Scientist: The target is a DUF2795 domain-containing protein from the Terrabacteria group, possibly just one domain of it: MDRLNETAGSFKPGELRKFTEGVSWPIGKDDLAAIMKQNGAPDGLVAKVQEADIDQFQDQNELMSKTGI

The starting antibody Fv, numbered sequentially along each chain, is: VH: QVQLKESGPGILQPSQTLSLTCSFSGFSLSKDVLGVSWIRQPSGKGLEWLAHIYRSDFKFYNPSLKSRLKISKDTSNNQVFLKITSVDTADTATYYCVQLGGRYWGQGTSVTVSS VL: DIVLTQSPGSLAVSLGQRATISCRASESAPGDFILDLHWYQQKPGQPPKLLIYRVSDRASGIPDRFSGSGSRTDFTLTINPVEADDVATYYCQQTQRTPHTFGAGTKLEIK

A model of the two together, with the target as the first chain:
Amino acid sequence: MDRLNETAGSFKPGELRKFTEGVSWPIGKDDLAAIMKQNGAPDGLVAKVQEADIDQFQDQNELMSKTGI
Amino acid sequence: QVQLKESGPGILQPSQTLSLTCSFSGFSLSKDVLGVSWIRQPSGKGLEWLAHIYRSDFKFYNPSLKSRLKISKDTSNNQVFLKITSVDTADTATYYCVQLGGRYWGQGTSVTVSS
Amino acid sequence: DIVLTQSPGSLAVSLGQRATISCRASESAPGDFILDLHWYQQKPGQPPKLLIYRVSDRASGIPDRFSGSGSRTDFTLTINPVEADDVATYYCQQTQRTPHTFGAGTKLEIK
């Protein structure tokens, strides 16, 4: 049951910290998606980043709000 | 081994355009990797971030330089460029290109704007 | 702009003792996130060298006598024990929001 959260659900702060290692804010969504994929983010989360209706993310809070995590 | 190296004019006069080149080697700029930033340091003073560019061509600038900055890249030649228009003596500094994230720095290039 | 205030401006520490350098940010990261705050060492005539990234993570090849800690807006670089090779100026930097900013630096000397 806990694995159902990995596709598009909420993530712990430590998991988001891992996925965003190497990011400097703000960052464009294609660059953010690429870094997060490199850092092991689930494909569902990467897709939500790429599908967001903004071109760039200003900080971690915007990442959460625009992707629903 | 990753290396970045800056080149620039050394000496300029006020009102000229400063053109800087960052050449890097020892890593393939993968489609998933990194940007390059420009940071400067006046002699005996602190560090000032100027701009950075991602491989996706998103660009970010320090607003304190009032859009005098232009960053660009030539991916095929592993180069990043910075122009600073209308230079003044306050632009005298050592200029560094830096792998975004700060792990790799060039040696710096000294630029003097003399009146 | 996120202003980083370093203290002290300079300090002198005996070999083998502990040095503590403070960086205070004018703002925290949103929510429960950790501010993207980094520490650099710079020796004369050299570029800065990354020591610690994201508050507490040591960069590759940096000895464990360098450590970083902090929370919300108050951050610390600790060097313990101090060695002769540590004579340098130390800068904190944030990459949380543009413009990315640095502290004014802290000069460490051996007394």

Colleague: Every structure and binding effect here is a computer prediction, not a measurement.

Scientist: What does heavy-chain R55L/F58Y/F60Y in CDR-H2 do?

Colleague: The modelled interface improves greatly, making this the running best. The starting antibody has no reliable placement on the target. Now Y58 rests against target G28 and D55 and hydrogen-bonds to the D55 backbone. Y60 lies on target P26 and hydrogen-bonds to Q56 and the G28 backbone, while L55 only grazes target D31. The added hydroxyls plausibly anchor the rings to these target loops, though the three mutations share the credit.

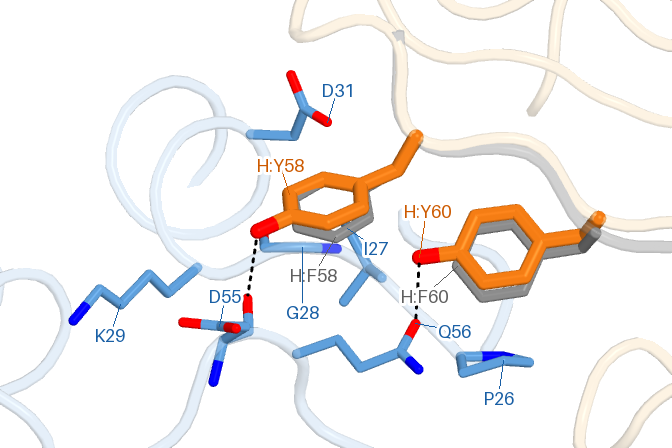
Heavy-chain F58Y and F60Y near target P26, G28, D55 and Q56, with old side chains gray, new ones orange and target residues blue. These views use one predicted model apiece and draw its polar contacts as dashes; the description keeps to bonds found in a majority of the models.

Scientist: And heavy-chain S30G, in CDR-H1?

Colleague: It is predicted to weaken binding. Neither residue makes a lasting contact with the target, so contacts don't explain the loss. Glycine may loosen the loop.

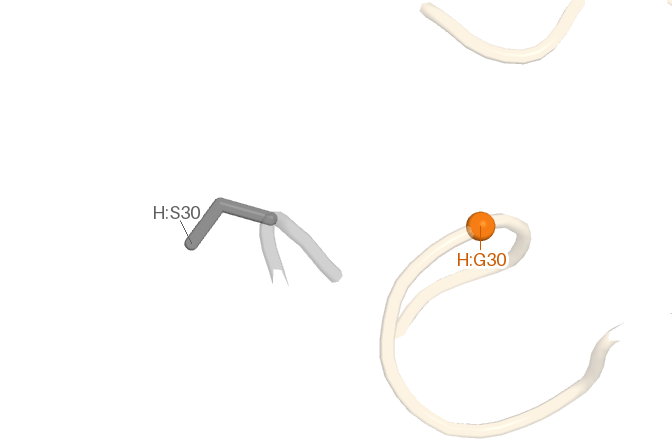
Heavy-chain S30G, with no target residue near enough to draw.

Scientist: What about heavy-chain G101S with light-chain S56M/R97P?

Colleague: That is predicted to be very damaging. Heavy-chain 101 shifts from brushing target S24 to brushing G22, light-chain M56 just reaches target R17, and light-chain 97 stays marginal at target W25. Neighbouring residues even gain contacts, so the cause is unclear. Losing a glycine and adding a proline could strain both CDR3 loops.

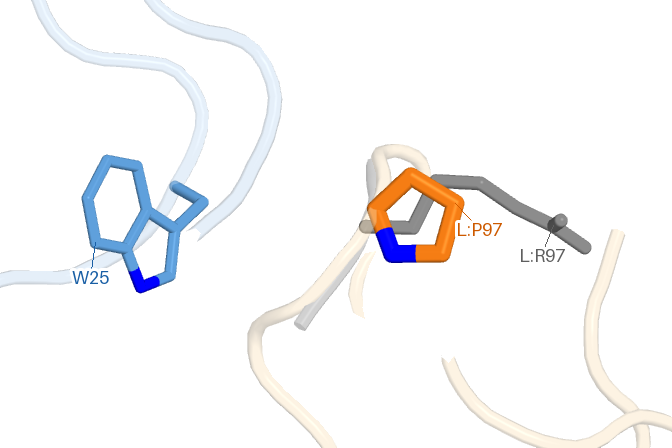
Light-chain R97P beside target W25.

Scientist: How does light-chain I34L fare?

Colleague: It is predicted to be harmless, with no real gain, so the running best stays. Both of these similar side chains in CDR-L1 only skim target Q60.

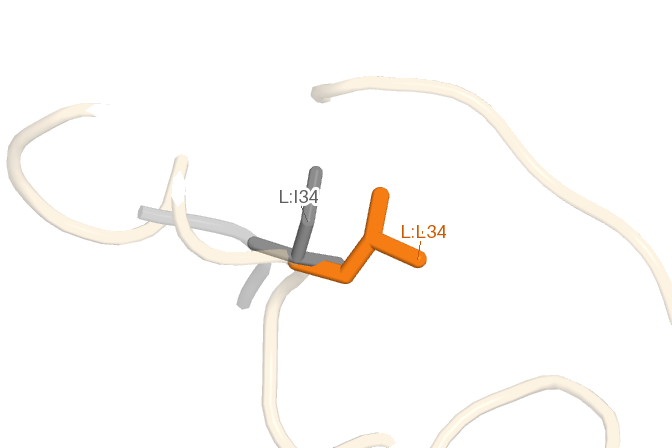
Light-chain I34L, with no target residue within drawing range.

Scientist: Suppose we combine heavy-chain Y54F with light-chain F33Y/R97P?

Colleague: The modelled interface deteriorates sharply, and the antibody can no longer be placed reliably. In the running best, heavy-chain Y54 packs against target I27 and D31 and hydrogen-bonds to the S24 backbone, a bond phenylalanine's side chain cannot make. Light-chain F33 sits on target Q60 and M64, where a hydroxyl might not fit. With R97P also present, no single mutation can be blamed.

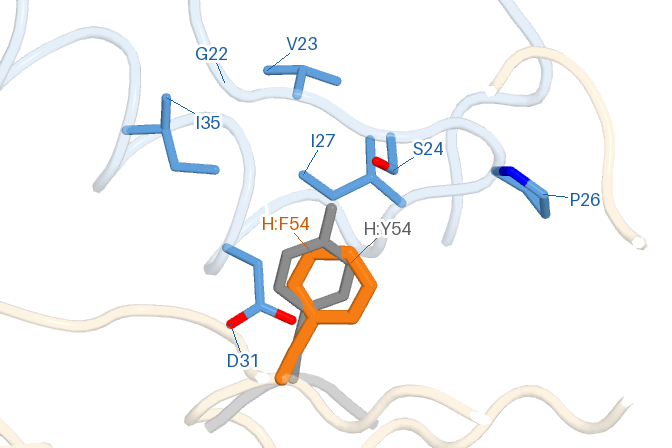
Heavy-chain Y54F among target S24, I27, D31 and I35.

Scientist: What happens with light-chain D36T?

Colleague: It is predicted to be very harmful. This CDR-L1 aspartate hydrogen-bonds to target W25, which threonine hardly reaches. New packing of light-chain L35 on target R17 and Q60 doesn't compensate. The branched side chain may hold its polar group too far from a partner.

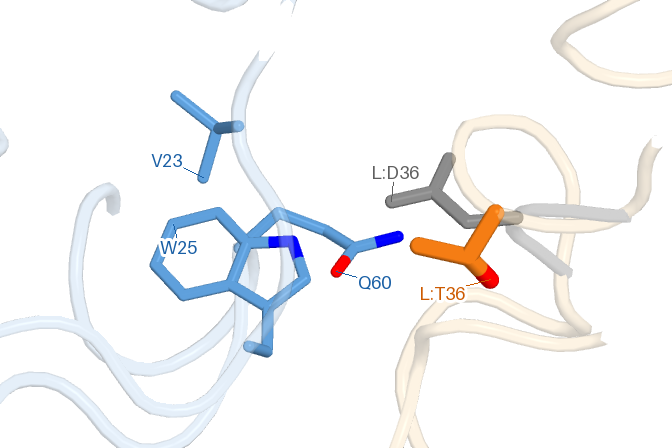
Light-chain D36T near target V23, W25 and Q60.

Scientist: And light-chain D36N?

Colleague: That is predicted to be tolerated, about level with the running best, which we keep. Asparagine replaces the bond to target W25 with one to the V23 backbone. I infer that the position needs aspartate's shape and a hydrogen bond to this target loop more than it needs the charge.

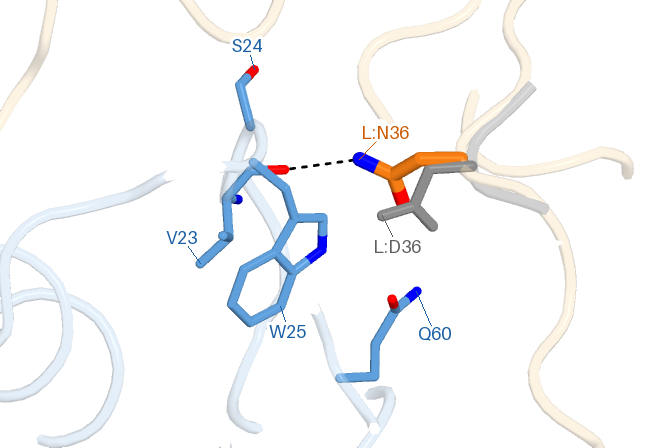
Light-chain D36N near target V23, S24 and W25.

Scientist: What comes of heavy-chain Y54L/Y60D?

Colleague: The pair is predicted to weaken binding severely, leaving no trustworthy arrangement of the complex. Leucine cannot supply Y54's polar link to the target S24 backbone. Aspartate lacks the ring that Y60 lays on target P26, and it brings negative charge toward an already acidic surface. Either change could be responsible.

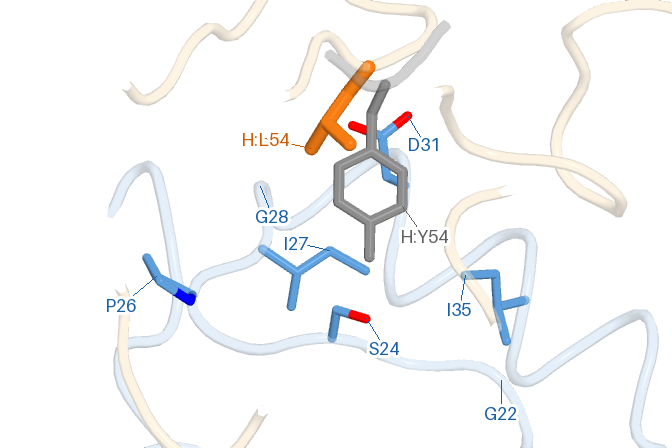
Heavy-chain Y54L, overlaid on the earlier pose, near target S24, I27 and D31.

Scientist: How about heavy-chain Y54R/G101S with light-chain T98P?

Colleague: Again the modelled interface deteriorates badly, and the placement becomes uncertain. Arginine might seem to suit target D31, but it gives up the ring that packs on target I27. Light-chain T98 normally sits against target P26, and proline there removes a backbone NH from CDR-L3. Their effects can't be separated from that of G101S, at a position that only brushes target S24.

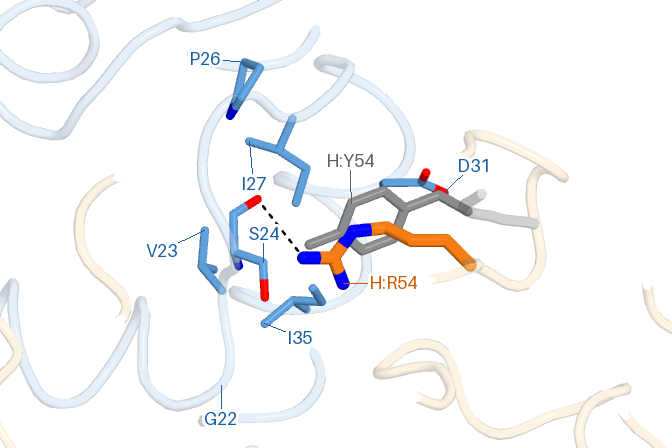
Heavy-chain Y54R among target S24, P26, I27 and D31.

Scientist: What does heavy-chain Y60M do alone?

Colleague: It is predicted to be highly damaging, with no dependable binding position left. Methionine is hydrophobic, but it offers neither a flat ring for target P26 nor a hydroxyl for target Q56 and the G28 backbone. This single mutation shows that the model relies on Y60, probably for packing and hydrogen bonding together.

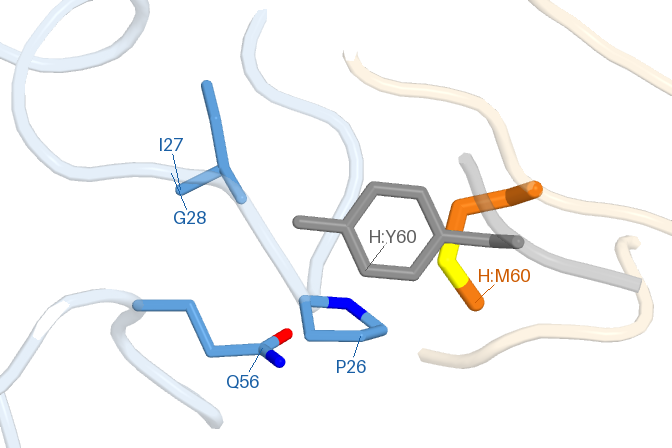
Heavy-chain Y60M beside target P26, I27, G28 and Q56.

Scientist: And heavy-chain L100T with light-chain T95R?

Colleague: They are predicted to be very harmful, and the contacts don't show why. Heavy-chain 100 goes from grazing target G22 and S24 to a backbone hydrogen bond with S24. Light-chain R95 keeps threonine's packing on target S24 and its backbone bond with W25, and adds a bond to S24. Even a like-charge approach between light-chain R54 and target R17 disappears. Arginine may simply be too bulky between the two CDR3 loops.

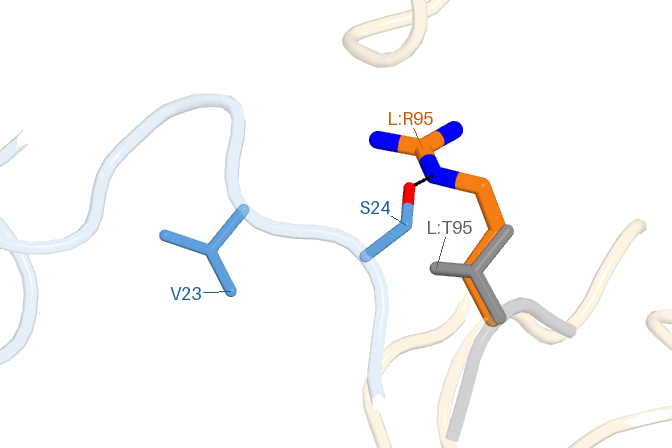
Light-chain T95R next to target V23 and S24.

Scientist: What of heavy-chain Y58S/Y60E with light-chain P30L?

Colleague: This variant is predicted to weaken binding drastically, and its position on the target is unresolved. It removes the rings lying on target P26, G28 and D55, along with the proline that meets target D59 and N61. Given Y60M, losing heavy-chain Y60 could be enough, so we learn little about the other two positions.

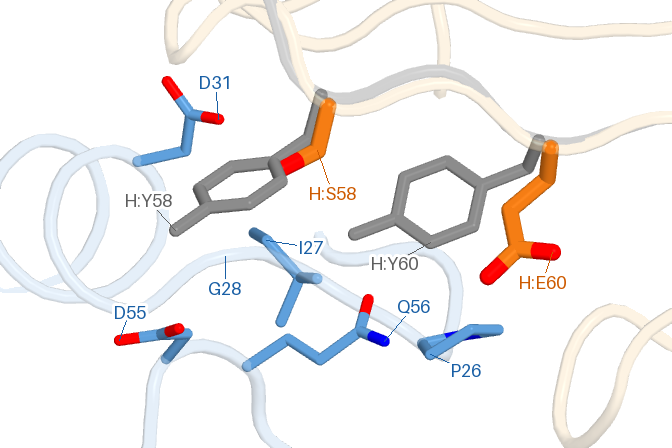
Heavy-chain Y58S and Y60E, overlaid on the earlier pose, near target P26, G28, D55 and Q56.

Scientist: Then heavy-chain Y54Q/L55N with light-chain R54Y?

Colleague: The modelled interface deteriorates, though the antibody still has a defined position. Heavy-chain Q54 keeps packing on target I27 and bonds to the P26 and G28 backbone instead of S24, while N55 stays marginal at target D31. In CDR-L2, Y54 escapes arginine's repulsion with target R17 and bonds to the G22 and V23 backbone, but forfeits the salt bridge to target E21. Losing that bridge or the heavy-chain ring may outweigh the gains.

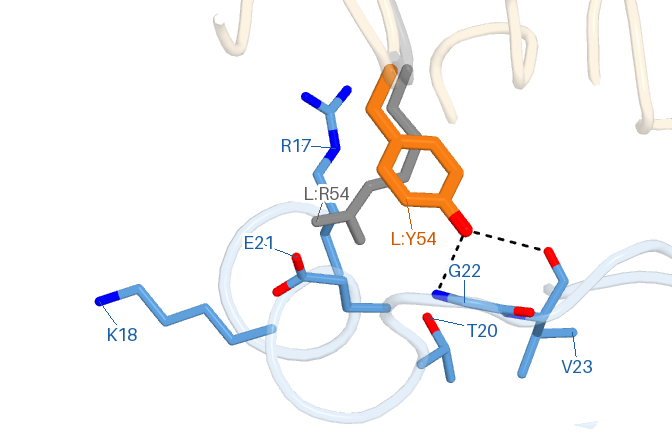
Light-chain R54Y near target R17, E21, G22 and V23.

Scientist: What about heavy-chain Y54E/R103Y?

Colleague: It is predicted to be severely damaging, with no credible placement. Glutamate trades the ring on target I27 for a negative charge near target D31. R103, in CDR-H3, has only slight contact with target E21, but its charge might still help. Every replacement of heavy-chain Y54 so far fares worse, although always alongside other mutations.

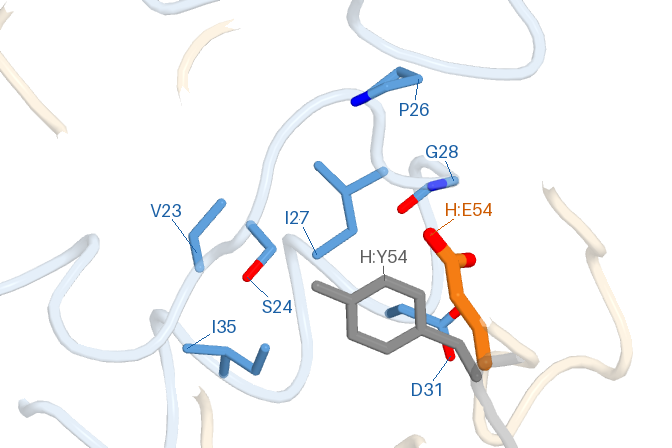
Heavy-chain Y54E, overlaid on the earlier pose, near target S24, I27 and D31.

Scientist: How does light-chain F33I/Y53V turn out?

Colleague: The pair is predicted to be harmful. I33 still meets target Q60, but exchanges M64 for N61. The framework residue Y53 packs on and hydrogen-bonds to target E21, whereas valine loses both contacts and merely grazes target R17. The smaller side chains probably lack the reach of the rings.

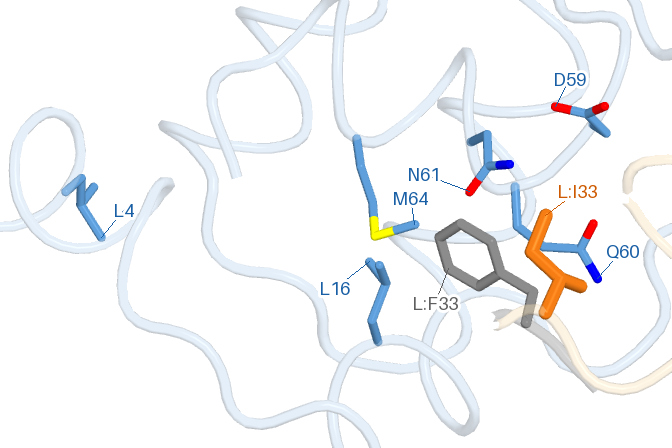
Light-chain F33I near target Q60, N61 and M64.

Scientist: And light-chain P30R?

Colleague: It is predicted to strengthen binding and becomes the running best. Proline in CDR-L1 packs against target D59 and N61, while arginine forms a salt bridge with D59. Pairing a long, positive side chain with this loop aspartate is the likely benefit.

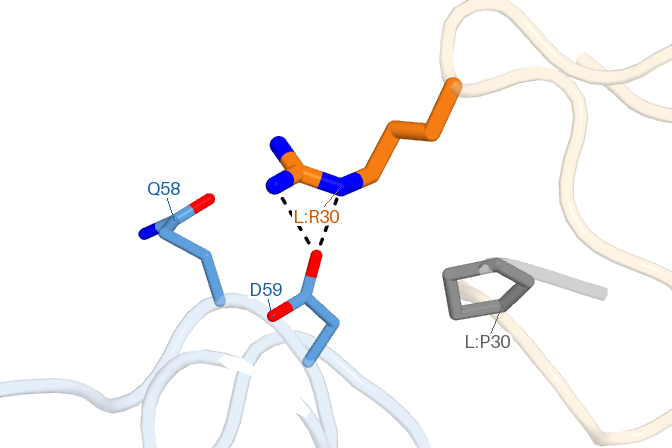
Light-chain P30R beside target Q58 and D59.

Scientist: On that background, what does light-chain R97Y/H100L do?

Colleague: It is predicted to be advantageous, so both mutations join the running best. By now R97 packs on target W25 and bonds to the Q58 backbone, and tyrosine keeps only the packing. L100 gives up histidine's hydrogen bond and packing with target S24, while light-chain T98 gains a bond to the target W25 backbone. An aromatic partner for W25 and a better seated CDR-L3 could explain the gain, but neither mutation appears alone.

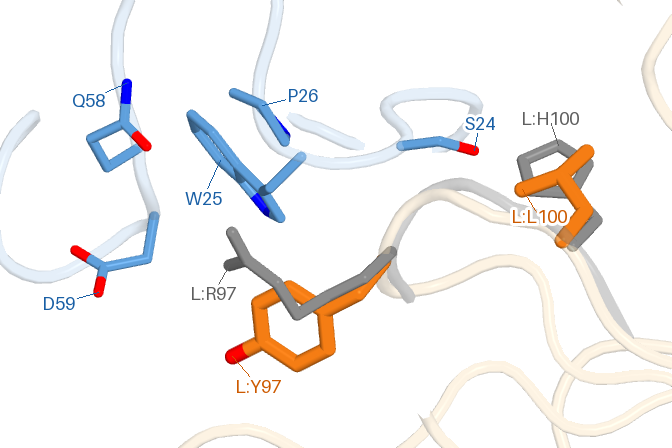
Light-chain R97Y and H100L near target S24, W25 and Q58.

Scientist: What about heavy-chain K31L/L55Y with light-chain L100F?

Colleague: The modelled interface deteriorates markedly. Heavy-chain L31 gains a backbone bond to target Q38, which lysine only brushes, and light-chain F100 packs more closely on target S24. But heavy-chain Y55 loses the backbone bond that L55 now makes to target D31, and heavy-chain Y54 loses its contacts with target I27, I35 and the G22 backbone. The added bulk may push CDR-H2 out of place.

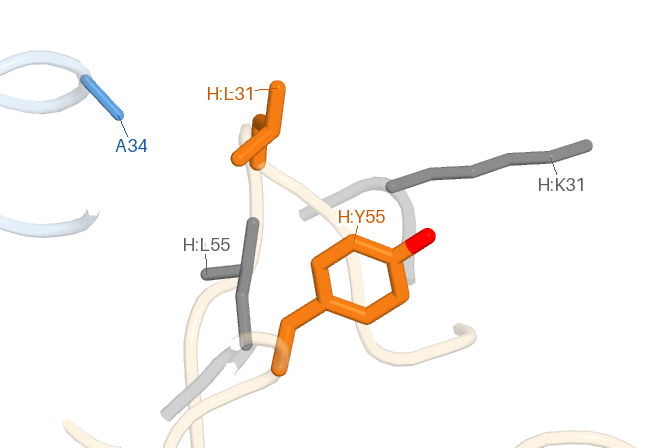
Heavy-chain K31L and L55Y near target A34.

Scientist: Which design comes out best overall?

Colleague: The one with heavy-chain R55L/F58Y/F60Y and light-chain P30R/R97Y/H100L. It is predicted to bind far better than the start, with a confidently modelled interface. Its sequence is: VH: QVQLKESGPGILQPSQTLSLTCSFSGFSLSKDVLGVSWIRQPSGKGLEWLAHIYLSDYKYYNPSLKSRLKISKDTSNNQVFLKITSVDTADTATYYCVQLGGRYWGQGTSVTVSS VL: DIVLTQSPGSLAVSLGQRATISCRASESARGDFILDLHWYQQKPGQPPKLLIYRVSDRASGIPDRFSGSGSRTDFTLTINPVEADDVATYYCQQTQYTPLTFGAGTKLEIK

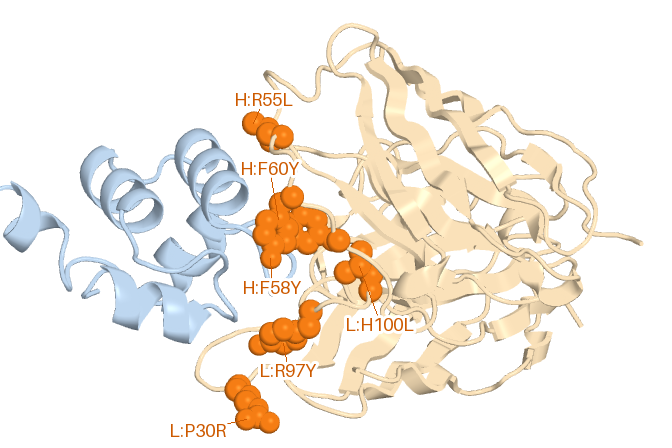
The whole final complex, with the target pale blue, the antibody pale orange and side chains that differ from the start as orange spheres.

Scientist: So what does this target want from a binder?

Colleague: The predictions favor gripping its loop from E21 to G28 with aromatic side chains and hydrogen bonds, many of them to backbone. In the final model, heavy-chain Y54 packs on target I27, D31 and I35 and bonds to the G22 and S24 backbone. Heavy-chain Y60 packs on target I27 and bonds to D31 and the G28 backbone, and heavy-chain Y58 bonds to target Q56. Heavy-chain L55 and S56 also bond to target D31, while heavy-chain V33 meets target Q38.

On the light chain, T95, Q96 and T98 use their backbones to hold target S24 and W25, with Y97 packed against W25. Light-chain F33 covers target Q60, and position 36 does best with aspartate or asparagine. Positive charge is favored opposite target E21, at light-chain R54, and near target D59, at light-chain R30, although that second salt bridge isn't evident in the final model.

The clearest things to avoid are losing heavy-chain Y60, threonine at light-chain 36 and glycine at heavy-chain 30. With less certainty, since the mutations come in groups, the predictions also disfavor replacing heavy-chain Y54, shrinking light-chain F33 and Y53, adding prolines to CDR-L3, and adding bulk at heavy-chain 55 or light-chain 95.